# Side-chain changes in a minibinder against a DUF6593 protein

Target, a DUF6593 domain-containing protein from Agaricomycetes: MINKTLPFFLEDRTGVFTGSDFDDIYDRLFLRASRSSEKTAQSADETIMIYNMGRRSSSQRDYRPTQREPAIVLEFGPQGALWRISFTGSSISMPMGQYLKKTSMFGGSLSRKFRGSDGEEYKWTYKSVQDQEWTCVDSRNYLVAHYDLKPPEKPAYRTSGNILTIYEAYADLSVEILASLTIMRHIAANNL

Starting design, a minibinder of 91 residues: MSVLEKLEEKAKRVNEEIQSNSNVSEEAKEDLREIFSDFLNVLSKFKEGKMDKEEAKYRALRNLKRIFYTAYFYGIPTDSIEELLELYYEL

The site had a hydrophobic middle, formed by target L6, P7, F9, I25, Y26 and I163, with the acidic E11 and D27 alongside. Binder helix 3 placed Y69, F73 and Y74 on the hydrophobic surface and paired R62, K65 and R66 with the acids. Helix 2 met the target's N-terminus and Y26, while helix 4 met the target loop carrying K154 and Y157.

All structures and binding outcomes described here were computed, and none was measured. Each variant was made from the best design so far, called the baseline, and compared with it.

## The central helix and its flanks

The variant R66→N/F73→I was predicted to bind far worse than the start. Binder R66 had packed against target I25 and Y26, hydrogen-bonded to the I25 backbone and formed a salt bridge with D27, while binder F73 had covered target L6, P7 and F9. Asparagine lacks arginine's reach and charge, and isoleucine lacks a broad aromatic face. Either loss could have mattered, but the variant could not be placed reliably on the target, so its contacts were unknown.

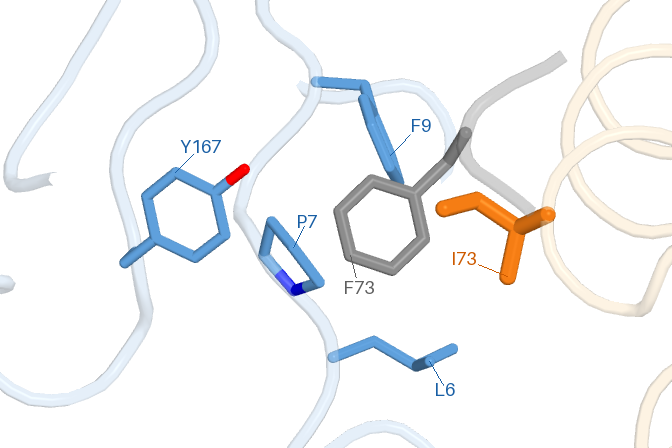
Binder F73→I is shown with target L6, P7, F9 and Y167, with the old side chain gray, the new one orange and the target's residues blue. In every panel, a dashed line is a polar contact in that particular model; the text goes by what most predictions agree on, which may be fewer bonds.

With D31→I/D79→E, predicted binding was stronger, and this variant became the baseline. Binder D31 had only grazed target I2, N3 and L6, whereas I31 packed against L6. Binder D79 had brushed target K154, and E79 held no lasting contact. Replacing a carboxylate with a hydrocarbon beside a leucine was a plausible source of the gain, although the two changes were not separated. The gain came despite binder K57 now lying near the similarly charged target R158.

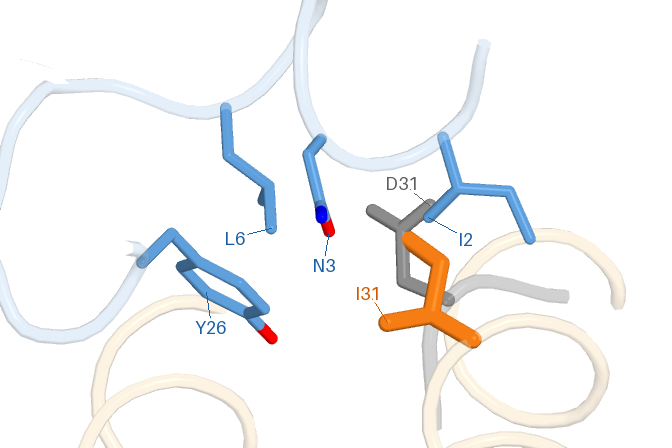
Binder D31→I is shown with target I2, N3, L6 and Y26.

Y88→W was predicted to boost binding and was carried forward. Neither ring at this helix 4 position touched the target consistently in this comparison. A hydrogen bond appeared elsewhere, between binder E27 and target T5, but the local contacts did not explain the improvement.

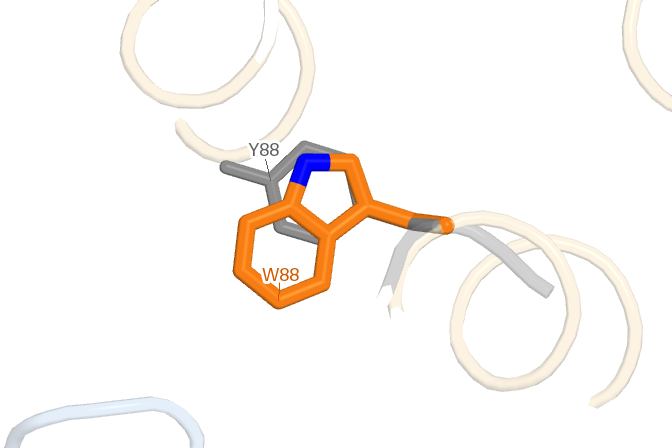
Binder Y88→W is shown with no target residue near enough to be drawn.

I35→V, in helix 2, was predicted to bind better and became the next baseline. Both side chains rested against target Y26. Valine keeps isoleucine's branched, hydrophobic character with one carbon fewer, so it may have fitted more comfortably beside the ring, though the unchanged contact left the reason uncertain.

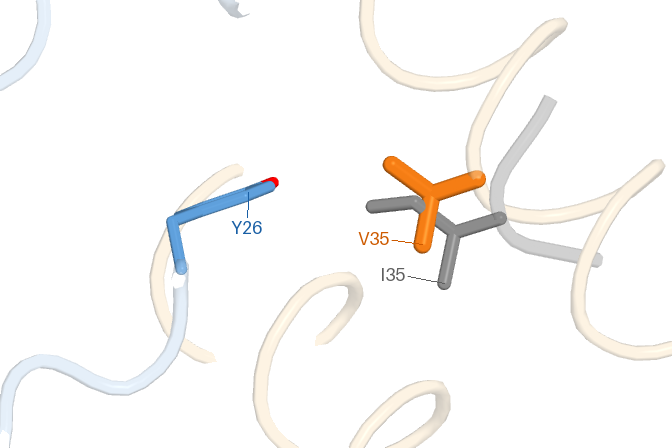
Binder I35→V is shown with target Y26.

Predicted binding was weaker after R62→Y, and the arginine stayed. In helix 3, binder R62 had packed against target I25, hydrogen-bonded to the backbone of D24 and I25, and formed a salt bridge with D27. Tyrosine preserved the backbone bonds and added packing against target D27 and R61, but offered D27 a neutral hydrogen bond in place of the charge pair. Binder E27 also lost its bond to target T5. The positive charge was probably worth more here than the extra packing.

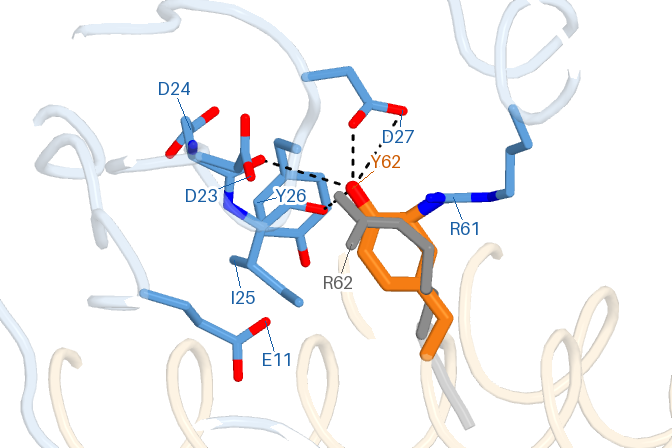
Binder R62→Y is shown with target residues including E11, D24, I25, D27 and R61.

R66→Y/F73→P was predicted to diminish binding greatly and was set aside. Binder Y66 lay against target L6, I25 and Y26 without arginine's backbone hydrogen bonds or its salt bridge to target D27. Binder P73 gave up the patch of target L6, P7 and F9, and proline also tends to disrupt helices. The binder shifted on the site, and its V35 left target Y26. The penalty could not be assigned to either change alone.

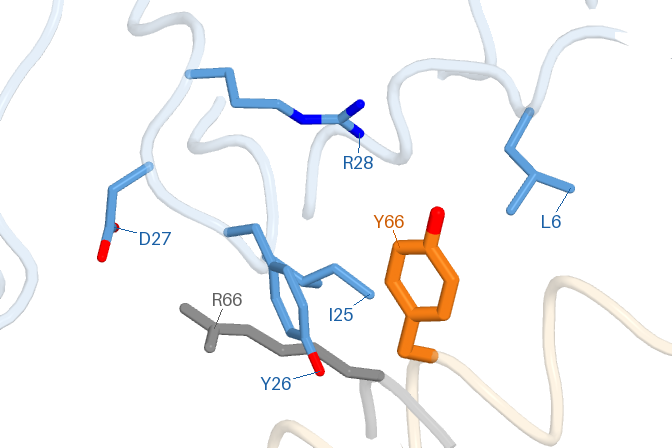
Binder R66→Y is shown with target L6, I25, Y26, D27 and R28.

## Around the target's Y157 loop

The pair L61→R/E82→F gave much weaker predicted binding and was dropped. Binder L61, in helix 3, had packed against target Y157 and R158. Its replacement kept only Y157, perhaps because two arginines repel. In helix 4, binder F82 touched target K154 but could not reproduce the salt bridge made by E82. Binder K65 also lost its packing and backbone hydrogen bond with target Y157, suggesting that the pair had loosened the hold on this loop.

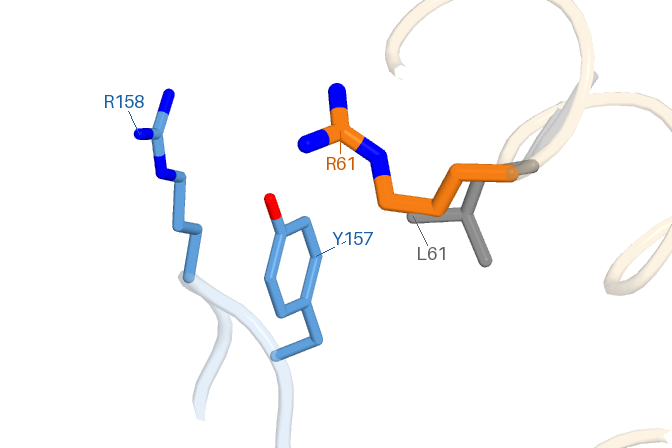
Binder L61→R is shown with target Y157 and R158.

The variant Y72→R/Y89→H was predicted to bind better, and both changes entered the baseline. Binder Y72, in helix 3, had made no persistent contact, while R72 just reached target D148 and I163. In helix 4, binder position 89 skimmed target Y157 as either tyrosine or histidine. Attraction between the new arginine and the aspartate may have helped, but such faint contacts did not establish a cause or single out one change.

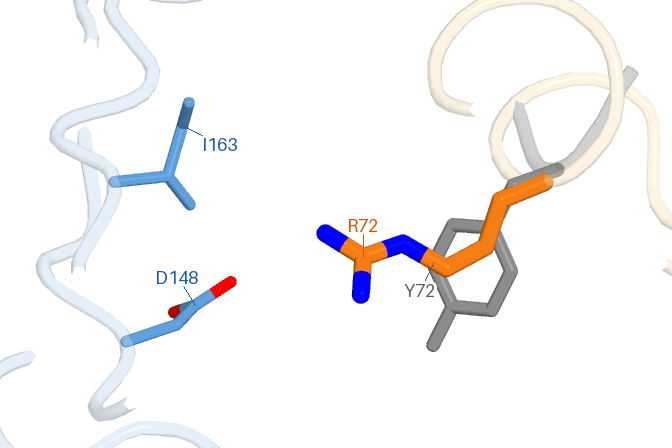
Binder Y72→R is shown with target D148 and I163.

L61→I/R66→W was predicted to bind far worse and was not kept. Binder I61 lost leucine's contacts with target Y157 and R158, possibly because isoleucine branches closer to the backbone. Binder W66 packed against target I2, I25 and Y26 and retained the hydrogen bond to the I25 backbone, but had no charge to pair with D27. The salt bridge from binder R62 to target E11 also disappeared, as did the contact of binder V35 with target Y26. The larger ring apparently could not offset these combined losses.

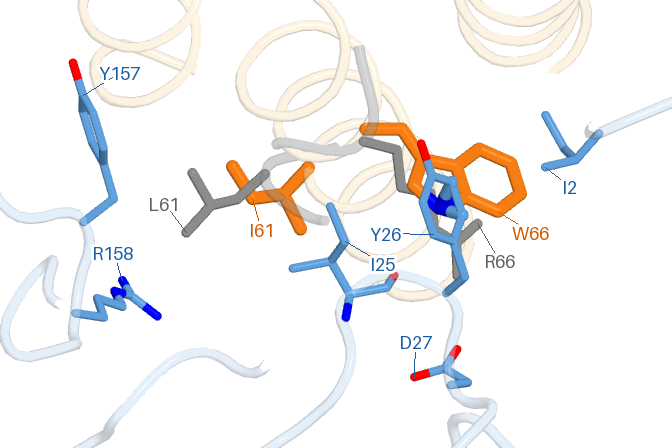
Binder L61→I/R66→W is shown with target I2, I25, Y26, D27, Y157 and R158.

## The rim of the interface

E27→D/E55→L left predicted binding about the same, so the baseline stood. Binder E27, in helix 2, had hydrogen-bonded to target N3 and T5 and packed against N3, and the shorter aspartate maintained none of this. Binder position 55, in helix 3, had no regular partner on the target before or after.

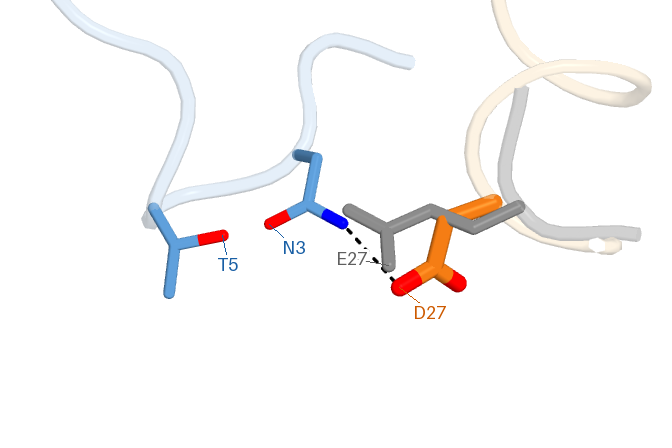
Binder E27→D is shown with target N3 and T5.

The single change E27→A was predicted to bind about as well as the baseline and was not adopted. Alanine also gave up the contacts with target N3 and T5, this time without a second change that might mask a loss. Those hydrogen bonds therefore seemed to contribute little, as is common where water can satisfy the same polar groups.

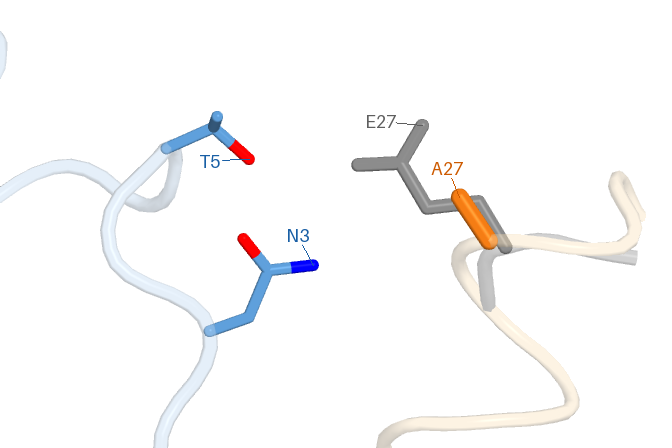
Binder E27→A is shown with target N3 and T5.

After E86→L, predicted binding was essentially unchanged, and glutamate was retained. This helix 4 position had grazed target Y157, and leucine reached target P155 and Y157 just as lightly. Binder H89 settled against target Y157, but the leucine probably buried too little surface to be useful.

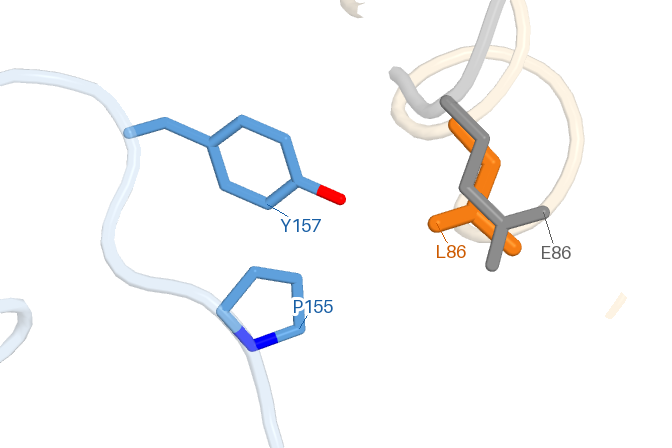
Binder E86→L is shown with target P155 and Y157.

L61→Y made no appreciable difference to predicted binding, and leucine stayed. The tyrosine kept the contact with target Y157 and exchanged R158 for packing and a backbone hydrogen bond at target A156. The binder moved, bringing its Y58 onto target Y157 and its F68 onto target P151 and P152, and taking its K57 away from target R158. However, binder R62 lost its links to target E11 and the D24 backbone. Gains along the loop may have been cancelled by these losses.

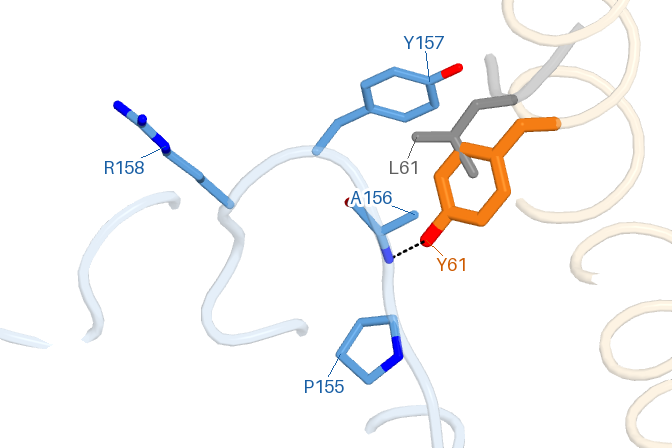
Binder L61→Y is shown with target P155, A156, Y157 and R158.

The variant L85→F was predicted to bind much like the baseline and did not replace it. Leucine and phenylalanine both leaned on target Y157 from helix 4, which suggested that hydrophobic contact was sufficient here and an aromatic ring added little.

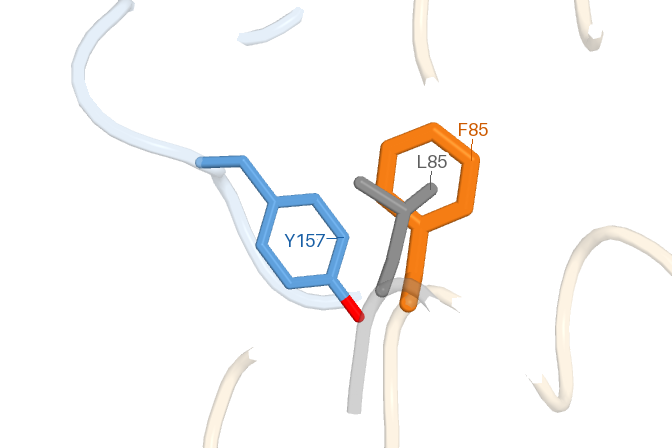
Binder L85→F is shown with target Y157.

With E34→F, predicted binding held level, and the change was left out. Binder E34, in helix 2, had hydrogen-bonded to the backbone of target M1, whereas F34 packed against target I2. Chain ends are often mobile, so neither interaction may have counted for much.

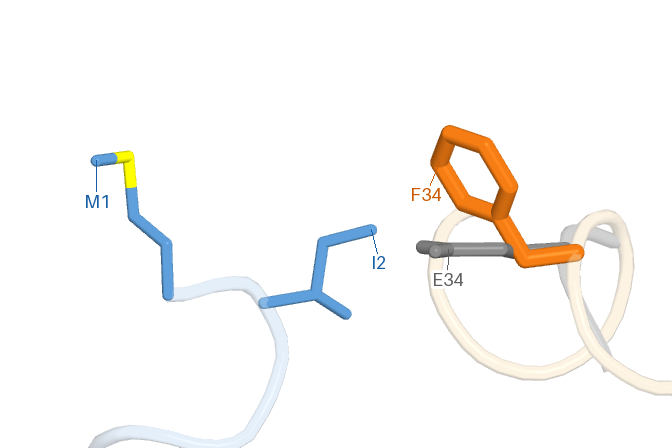
Binder E34→F is shown with target M1 and I2.

## Along helix 3

R59→K was predicted to have little effect on binding, and the baseline remained. The change preserved the positive charge at a binder position where neither side chain engaged the target steadily, so there was presumably little to gain or lose.

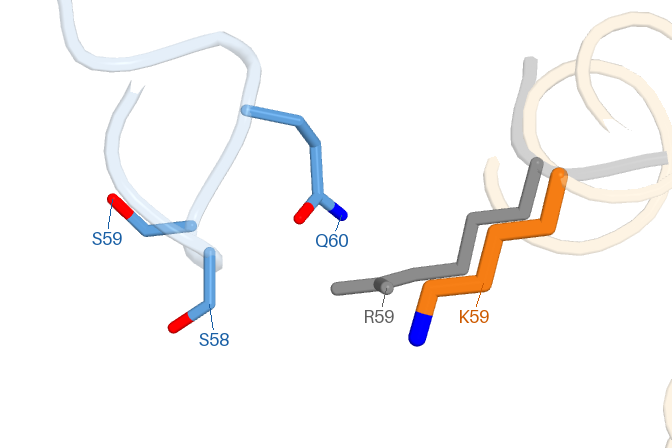
Binder R59→K is shown with target S58, S59 and Q60.

Predicted binding was comparable with Y69→H, which was not carried forward. Histidine packed against the same target residues as tyrosine: F9, I25 and I163. Although this position faced the hydrophobic middle of the site, a smaller and more polar ring appeared to cover it adequately.

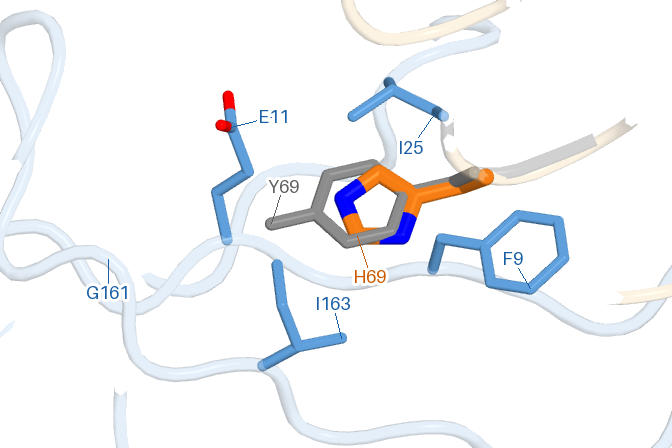
Binder Y69→H is shown with target F9, E11, I25, G161 and I163.

R66→W/E82→N was predicted to diminish binding sharply and was discarded. Binder W66 still lay against target I25 and Y26, with a backbone hydrogen bond to Y26, but lost the bond to I25 and the salt bridge to D27. In helix 4, binder N82 scarcely reached target K154, so another charge pair was gone. Binder Y58 gained contact with target R61, while binder V35 left target Y26 and binder L61 and W88 left target R158. The missing salt bridges were a likely cause, though their separate costs were unknown.

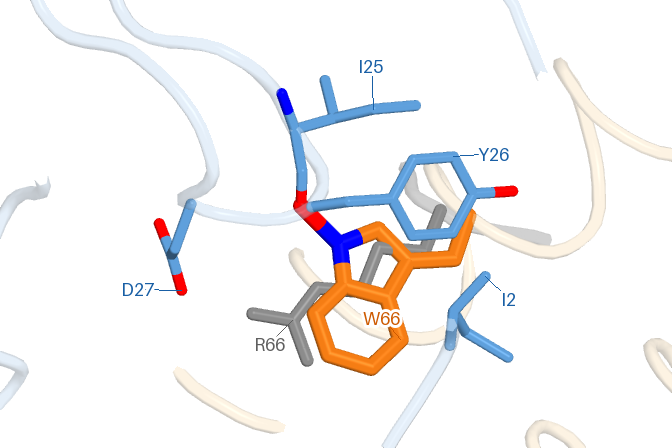
Binder R66→W is shown with target I2, I25, Y26 and D27.

## The interface as a whole

The best design carried D31→I/I35→V/Y72→R/D79→E/Y88→W/Y89→H and was predicted to bind far better than the start. Its interface was modelled with confidence, and in it binder W88 packed against target Y157 and R158, contacts it had lacked when first introduced.

Final sequence: MSVLEKLEEKAKRVNEEIQSNSNVSEEAKEILREVFSDFLNVLSKFKEGKMDKEEAKYRALRNLKRIFYTARFYGIPTESIEELLELWHEL

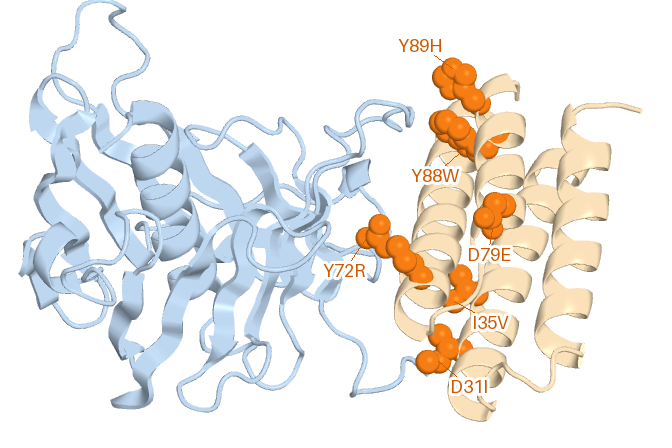
The final complex is shown with the target pale blue, the binder pale orange and the side chains that differ from the start as orange spheres.

The predictions favored a central helix combining long, positive side chains with rings. Binder R62, K65 and R66 supplied salt bridges to target E11 and D27 and hydrogen bonds to the target backbone. Binder F73 and a ring at position 69, either tyrosine or histidine, covered the hydrophobic patch around target F9. On one flank, the favored design had aliphatic I31 and V35 against target L6 and Y26. On the other, it had hydrophobic or aromatic residues at 61, 85 and 88 around target Y157, and an acid at 82 opposite target K154. Binder positions 27, 34, 55, 59 and 86 tolerated the changes tried.

The predictions chiefly disfavored giving up a salt bridge for aromatic packing, a trade tested on its own at binder position 62. Every variant lacking R66 was predicted to bind far worse, although each also changed L61, F73 or E82. The cautious reading was to keep both arginines along with F73 and E82, and to avoid a positive charge or isoleucine at binder position 61.